The target is a bacterial Activator of Hsp90 ATPase homologue 1/2-like C-terminal domain-containing protein.

Target sequence: MDELKITTEFDVPPEQVYKAWLSSKLHSEMTGVACEISGKVGGKFRAGDGYIEGVTVELEPNRRIVQKWRSKDFPADAPDSTVEILLFPIDDDGCLFQLFHTGLPAGDGDDYLEGWEEHYLEPMREFFGEFEY

Starting binder sequence: SLSGLSAAERERAAKNGRYMSFKELARRFKYFMRDDPELTEKLEVVLQSEDEDEIRDQFMAVLEGFRDKYPRDVDDMMRVVKAQE

This is the structural model for those sequences.
Amino acid sequence: MDELKITTEFDVPPEQVYKAWLSSKLHSEMTGVACEISGKVGGKFRAGDGYIEGVTVELEPNRRIVQKWRSKDFPADAPDSTVEILLFPIDDDGCLFQLFHTGLPAGDGDDYLEGWEEHYLEPMREFFGEFEY
Amino acid sequence: SLSGLSAAERERAAKNGRYMSFKELARRFKYFMRDDPELTEKLEVVLQSEDEDEIRDQFMAVLEGFRDKYPRDVDDMMRVVKAQE
């Protein structure tokens, strides 16, 4: 099993990050790929024509998101990984964003970290830098 | 993992948005807990240091001392602090 951790911040309140993560429309705009997300506990999600898929398993409004998560590159017999997001307000207009991604296939952590940077962090900084709530 | 990075590597990761210094984390947590003056006073003391290792150790000690009062928020922030190590 492998894992990765990301600590960063965005120039929007936690509510906007939480809403964007769980909305098909906003998540698709944020990442630039088509996403289908049922934004509730037990709800499934897919991104990139099913390249990524999973299920939301815990939610705390504007504070925490936990999702089971896999890509098509996972071995067929590998269990789903877990993505956990923690959000803290850091002033009137900012958000501390902590991502833990655990249970990745062994040896793959650096590749998924690069994927998170390219497909999520970079686009999210642009999206939230231009977004007014 | 960011835990084995040198000070220079941590600065580069912070500029790339994947790492936060312990001083920045303590400052963010002080804002988050701003309604508790006892806790924020202790964090003000932590923030007077210029040594990141000293800040980490002092911040963790403050967090440990408030675990009973704020078990969820302290546990979450301790996990964030450990993620930078």

All structures and effects on binding described here were computed, and none was measured in an experiment.

The first variant changed binder Arg18 to Tyr and Gln84 to Met. Arg18 had a backbone hydrogen bond with target Thr7, lay against Leu113 and formed a salt bridge with Glu117, while Gln84 hydrogen-bonded to Thr7. Predicted binding was much weaker. Tyr18 lay against target Thr8, Glu9 and Phe131 instead, and Met84 touched Thr7 without a hydrogen bond. The lost polar contacts may have mattered, but the two swaps could not be separated.

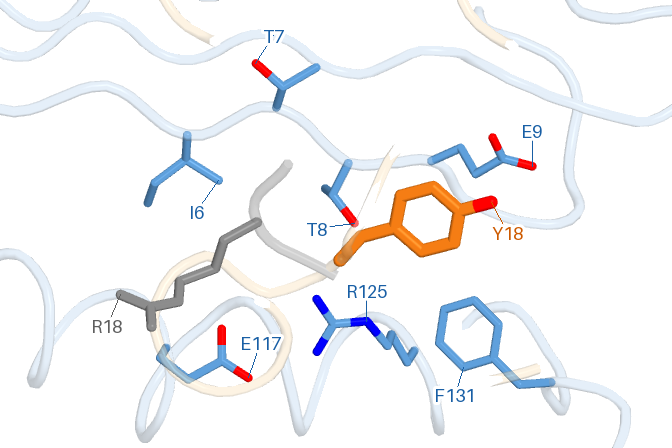
Arg18 to Tyr near target Thr7, Thr8, Glu9, Glu117 and Phe131, with the old side chain gray, the new one orange and target residues blue. Only one of the repeated predictions is pictured each time, with dashes for its possible hydrogen bonds; the description keeps to bonds found in a majority of the models.

Again from the starting design, Arg79 went to Tyr and Val80 to Trp. Arg79 had paired with target Glu84 and rested on Phe100, and Val80 had touched Gln98. Predicted binding fell sharply, and the binder could not be placed reliably. Two bulky rings may have crowded the target's sheet, and tyrosine could not replace the positive charge.

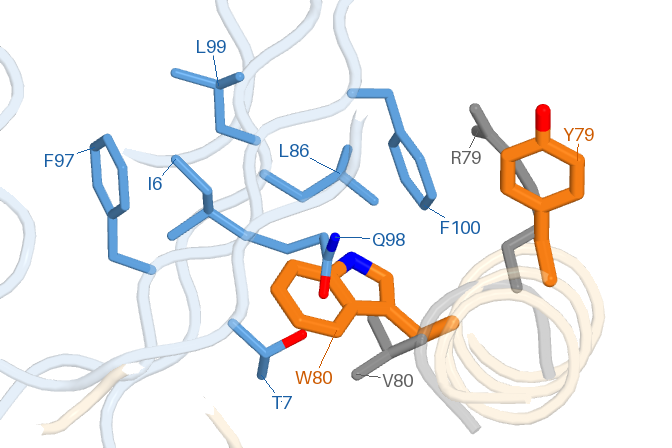
Val80 to Trp and Arg79 to Tyr, laid onto the parent's pose, near target Leu86, Gln98 and Phe100.

Arg28 to Tyr replaced a residue in the binder's second helix that formed a salt bridge with target Glu9 and touched Ile90. Predicted binding was stronger, and this variant became the parent. Tyr28 hydrogen-bonded to Glu9 and kept the Ile90 contact, while binder Met20 gained a contact with target Thr8. Tyrosine probably suited this mixed site by offering a hydroxyl to the acid and a ring to the hydrophobic side chain.

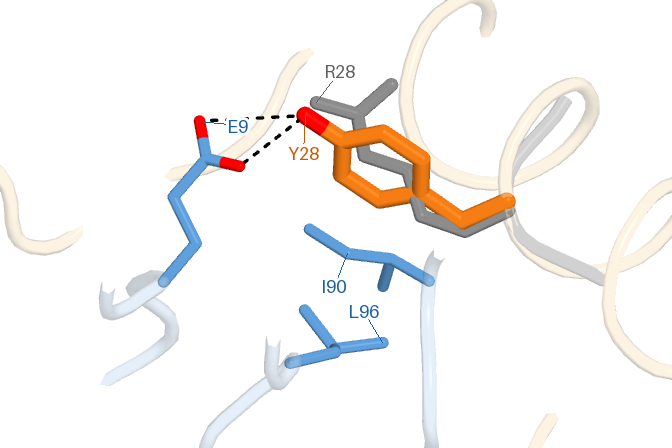
Arg28 to Tyr beside target Glu9, Ile90 and Leu96.

Asn16 to Glu was paired with Val80 to Leu. Asn16 had only grazed target Glu117 and Arg125, and Val80 sat against Gln98. The result was much weaker predicted binding, with no dependable pose. Glu16 might have been repelled by Glu117, or leucine might have been the wrong shape for its site.

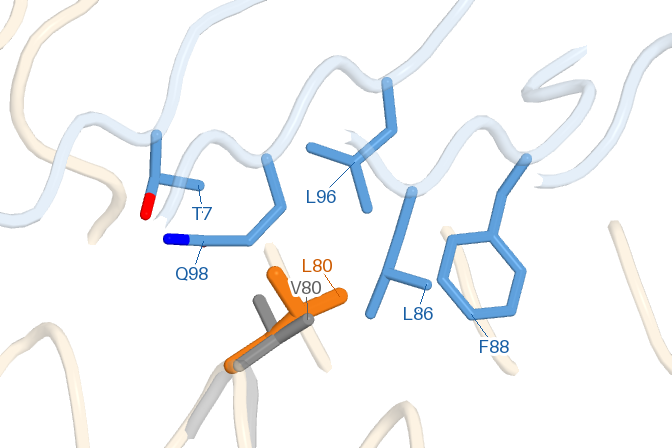
Val80 to Leu, laid onto the parent's pose, near target Leu86, Phe88 and Gln98.

The next swaps were Val80 to Ile, at the contact with target Gln98, and Gln84 to Asn, at the hydrogen bond to Thr7. Together they strengthened predicted binding, and both were carried forward. Ile80 reached target Leu86 and Phe88 as well as Gln98, Asn84 kept the Thr7 bond, and binder Asp76 gained a contact with Phe88. Isoleucine plausibly filled the hydrophobic patch better while keeping valine's branching, although neither swap was tested alone.

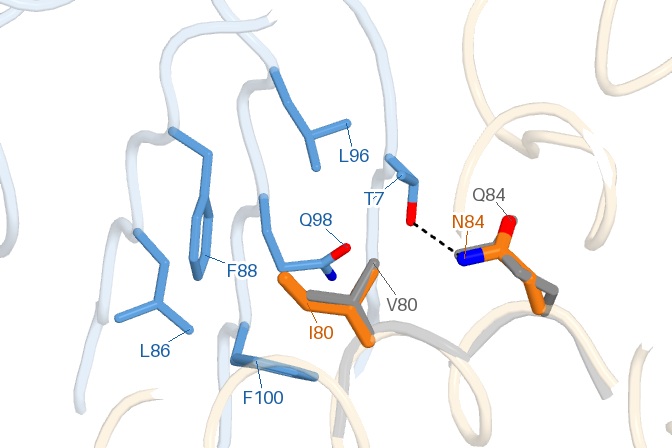
Val80 to Ile and Gln84 to Asn near target Thr7, Leu86, Phe88 and Gln98.

Phe29 to Met came with Arg72 to Asn. Phe29 had no lasting contact with the target, whereas Arg72 formed a salt bridge with target Glu60. Predicted binding was far weaker. The binder took a different pose in which neither new residue held the target. Losing the salt bridge, altering the binder's own packing, or both could have been responsible.

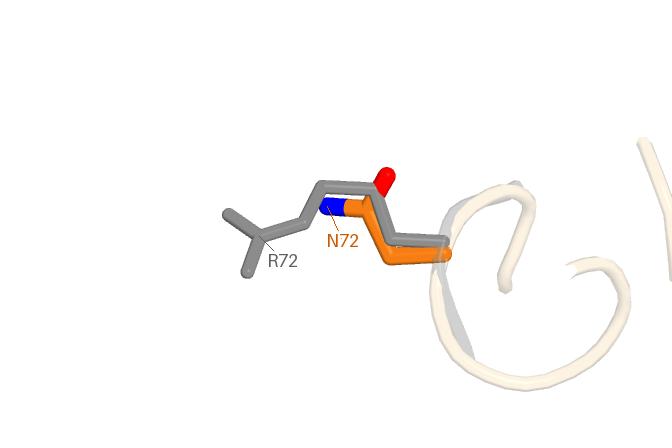
Arg72 to Asn, with the parent laid onto the new pose and no target residue near enough to draw.

Another variant changed Leu2 to Gly and Tyr28 back to Arg. Leu2 made no persistent target contact, and Tyr28 bridged target Glu9 and Ile90. Predicted binding weakened. Arg28 regained its salt bridge, but binder Met20, Leu25 and Asn84 lost packing against target Thr8, Leu96 and Thr7, respectively. This agreed with the earlier preference for tyrosine, though Gly2 may have contributed.

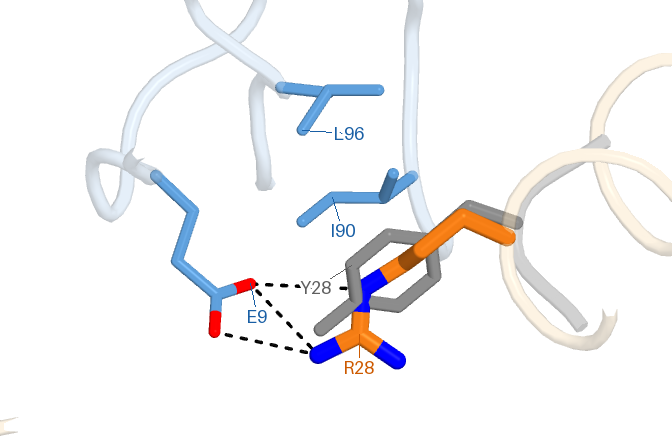
Tyr28 to Arg beside target Glu9, Ile90 and Leu96.

Arg18 to Lys was combined with Ala83 to Asp. Arg18 contacted target Thr7, Leu113 and Glu117, and Ala83 sat against Lys5. Predicted binding dropped steeply, leaving the pose uncertain. Since lysine preserved the charge at position 18, an acid in alanine's small space was a plausible cause, but it was not isolated.

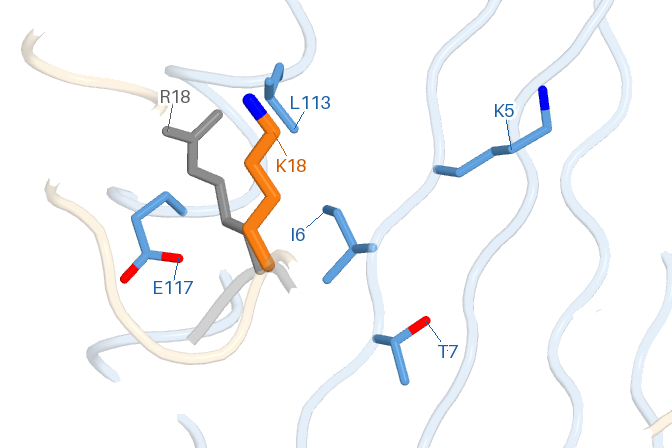
Arg18 to Lys near target Thr7, Leu113 and Glu117.

Phe29 to Arg altered, on its own, a binder residue with no regular target contact. Predicted binding was much weaker, and no reliable pose emerged. Interface contacts did not explain this. Phe29 may have supported the binder's fold, which would also fit the result with methionine.

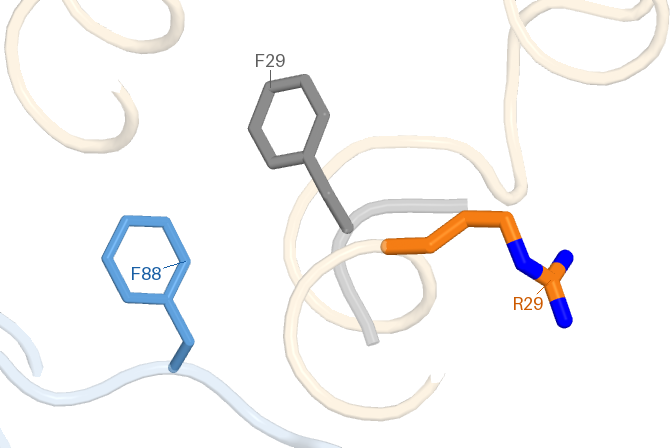
Phe29 to Arg, laid onto the parent's pose, near target Phe88.

Asn84 to Gly removed a side chain that touched and hydrogen-bonded to target Thr7. Predicted binding was essentially unchanged, and the parent kept Asn84. Gly84 lost the contact and the pose shifted. Binder Gly17 took over from Arg18 in backbone pairing with Thr7, while Tyr19 gained contacts with target Thr8 and Glu117. These gains may have offset the losses.

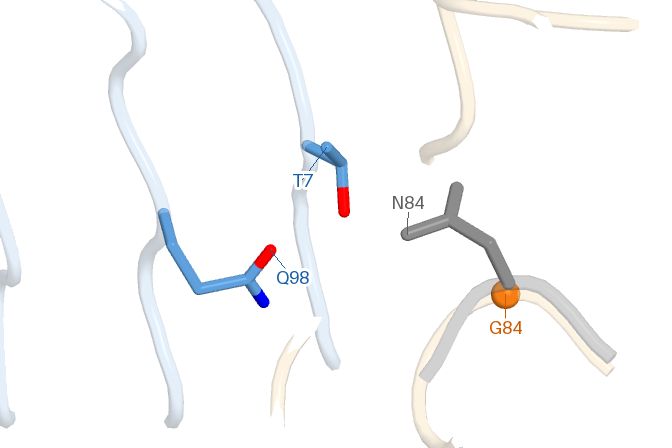
Asn84 to Gly near target Thr7 and Gln98.

Gly17 to Asp added a side chain where the binder's loop made backbone hydrogen bonds to target Thr8 and Arg125. Predicted binding became far weaker, with no trustworthy placement of the binder. The loop probably needed glycine's small size or backbone freedom to approach the target's strand.

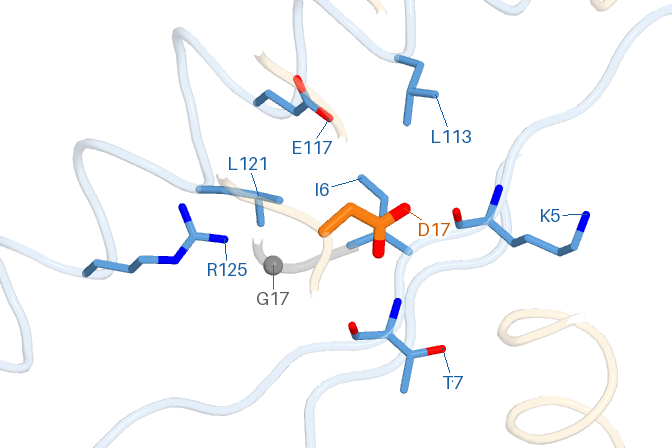
Gly17 to Asp, laid onto the parent's pose, near target Thr7, Glu117, Leu121 and Arg125.

Arg18 to Asp and Asp73 to Pro changed the partners in two salt bridges, to target Glu117 and Arg63 respectively. The pair gave weaker predicted binding. Asp18 left the target, Pro73 only brushed Arg63 and Phe88, and binder Tyr19 lost its backbone bond to Thr7. Charge repulsion from Glu117 or a proline-distorted helix may have outweighed new contacts from binder Tyr28 and Phe29.

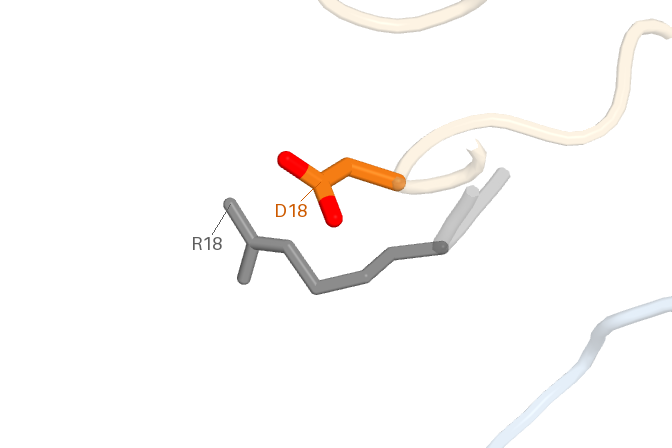
Arg18 to Asp, with the parent laid onto the new pose and no target residue near enough to draw.

Tyr19 to His changed a loop residue whose backbone paired with target Thr7. Predicted binding was greatly weakened. The binder adopted another pose, with His19 making backbone hydrogen bonds to target Lys5 and Gln98 and lying against Phe100. Although the original bond came from the backbone, the larger tyrosine ring apparently helped position the loop.

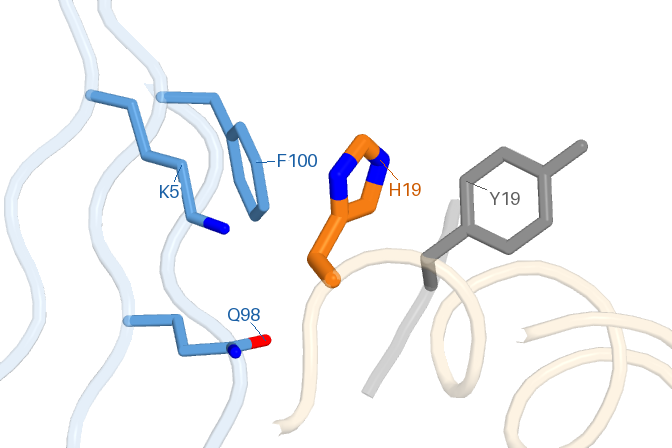
Tyr19 to His, with the parent laid onto the new pose, near target Lys5, Gln98 and Phe100.

Ala83 to Glu lengthened the side chain resting against target Lys5. Much weaker predicted binding followed, and the pose was unresolved. An acid beside lysine might have formed a salt bridge, but this result and the earlier Asp83 variant suggested too little room for a larger, charged group.

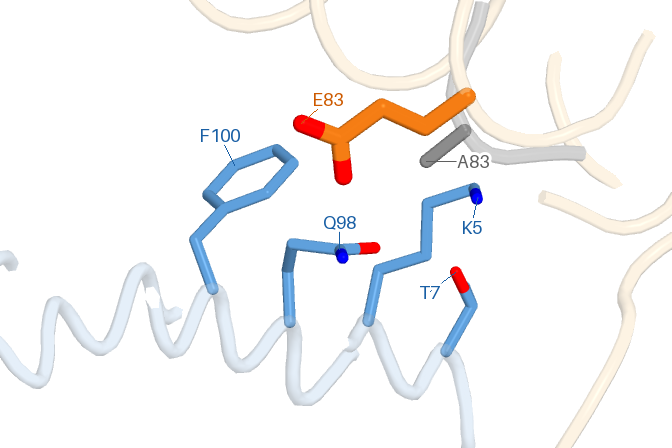
Ala83 to Glu, laid onto the parent's pose, near target Lys5, Gln98 and Phe100.

Leu25 to Ala trimmed a side chain that lay against target Leu96. Predicted binding was far weaker, and the model settled on no clear arrangement. Alanine was probably too short to maintain this hydrophobic contact or to support the neighboring binder residues.

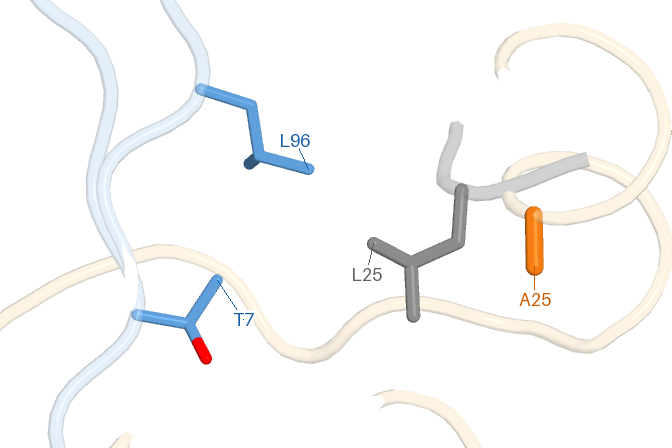
Leu25 to Ala near target Thr7 and Leu96.

Arg18 to Ile was made together with Met20 to Val. Arg18 contacted target Thr7, Leu113 and Glu117, while Met20 spread across Thr7, Thr8, Glu9 and Leu96. Predicted binding grew stronger, making this the new parent. Ile18 only skimmed Thr7, and Val20 retained just Thr7 and Thr8. However, binder Gly17 traded its bond to target Arg125 for backbone pairing with Thr7, Tyr19 reached Ile6, and the Ser1 backbone bonded to Glu9. Isoleucine and valine both favor extended backbones, so they may have helped the loop align with the target's strand. Neither could be credited alone, but the Arg18 salt bridge was dispensable in this setting.

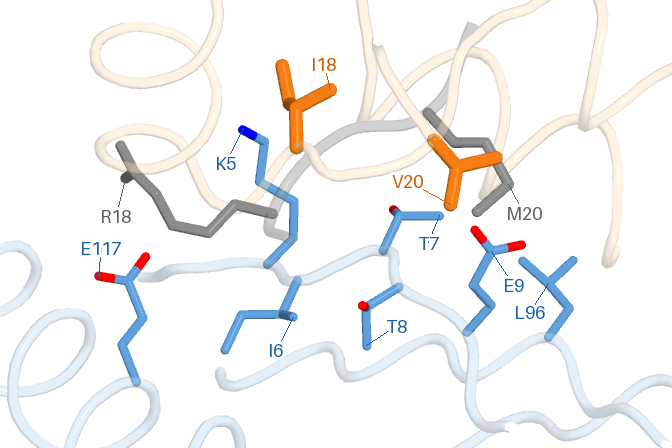
Met20 to Val and Arg18 to Ile near target Ile6, Thr7, Thr8, Glu9 and Glu117.

Asn16 to Ser was tried with Val20 to Phe. Asn16 lightly touched target Lys5 and Leu113, and Val20 lay against Thr7 and Thr8. Predicted binding came out much weaker. Ser16 grazed target Glu117 and Arg125, and Phe20 added contacts with Glu9 and Leu96, but the pose shifted and the recent gains at binder Ser1, Gly17 and Tyr19 disappeared. The large ring may have displaced the loop, though a role for Ser16 remained possible.

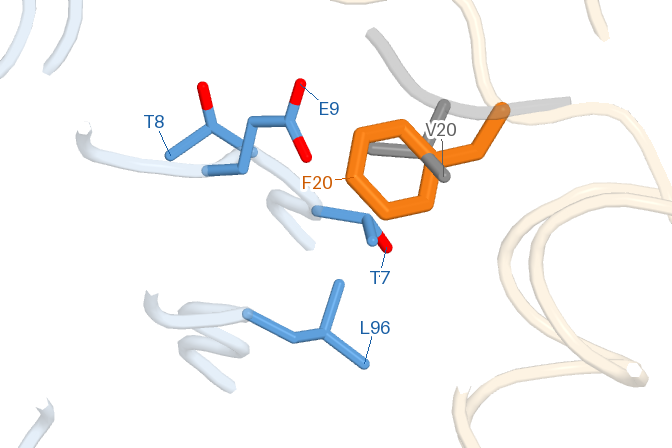
Val20 to Phe near target Thr7, Thr8, Glu9 and Leu96.

The best design carried Arg18 to Ile, Met20 to Val, Arg28 to Tyr, Val80 to Ile and Gln84 to Asn. Its interface was modelled with confidence, and its predicted binding was far stronger than that of the starting design.

Final binder sequence: SLSGLSAAERERAAKNGIYVSFKELARYFKYFMRDDPELTEKLEVVLQSEDEDEIRDQFMAVLEGFRDKYPRDVDDMMRIVKANE

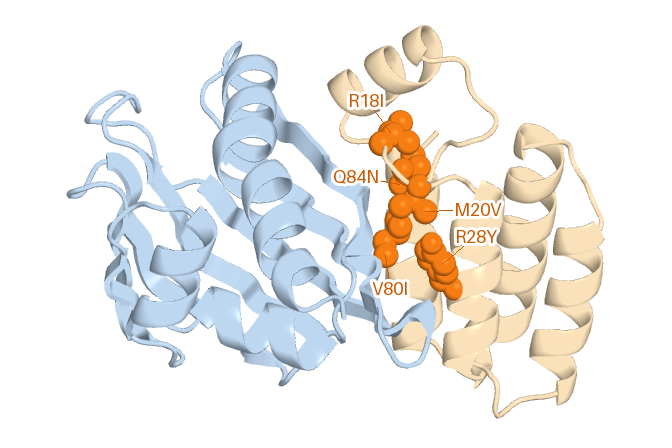
The final complex, with the target pale blue, the binder pale orange and the side chains that differ from the start as orange spheres.

Overall, the predictions favored a binder loop that paired its backbone with target Thr7, using glycine at 17, tyrosine at 19 and, as a pair, isoleucine at 18 and valine at 20. In the final model, Tyr19 also lay against target Ile6, Leu121 and Arg125 and hydrogen-bonded to Glu117. Across the sheet, the favored contacts were largely hydrophobic: binder Leu25 on target Leu96, Tyr28 between Ile90 and Glu9, and Ile80 on Leu86 and Phe88. Binder Tyr31 and Phe32 covered the area around target Pro89 but were never varied. Binder Arg72, Asp73, Asp76 and Arg79 kept salt bridges to target Glu60, Arg63 and Glu84, although none was tested alone, and position 84 tolerated losing its side chain.

The predictions argued against acids at binder positions 17 and 83, histidine at 19, shortening Leu25 and replacing Phe29. With less certainty, because the swaps came in pairs, they also disfavored large rings at 18, 20, 79 and 80 and proline at 73.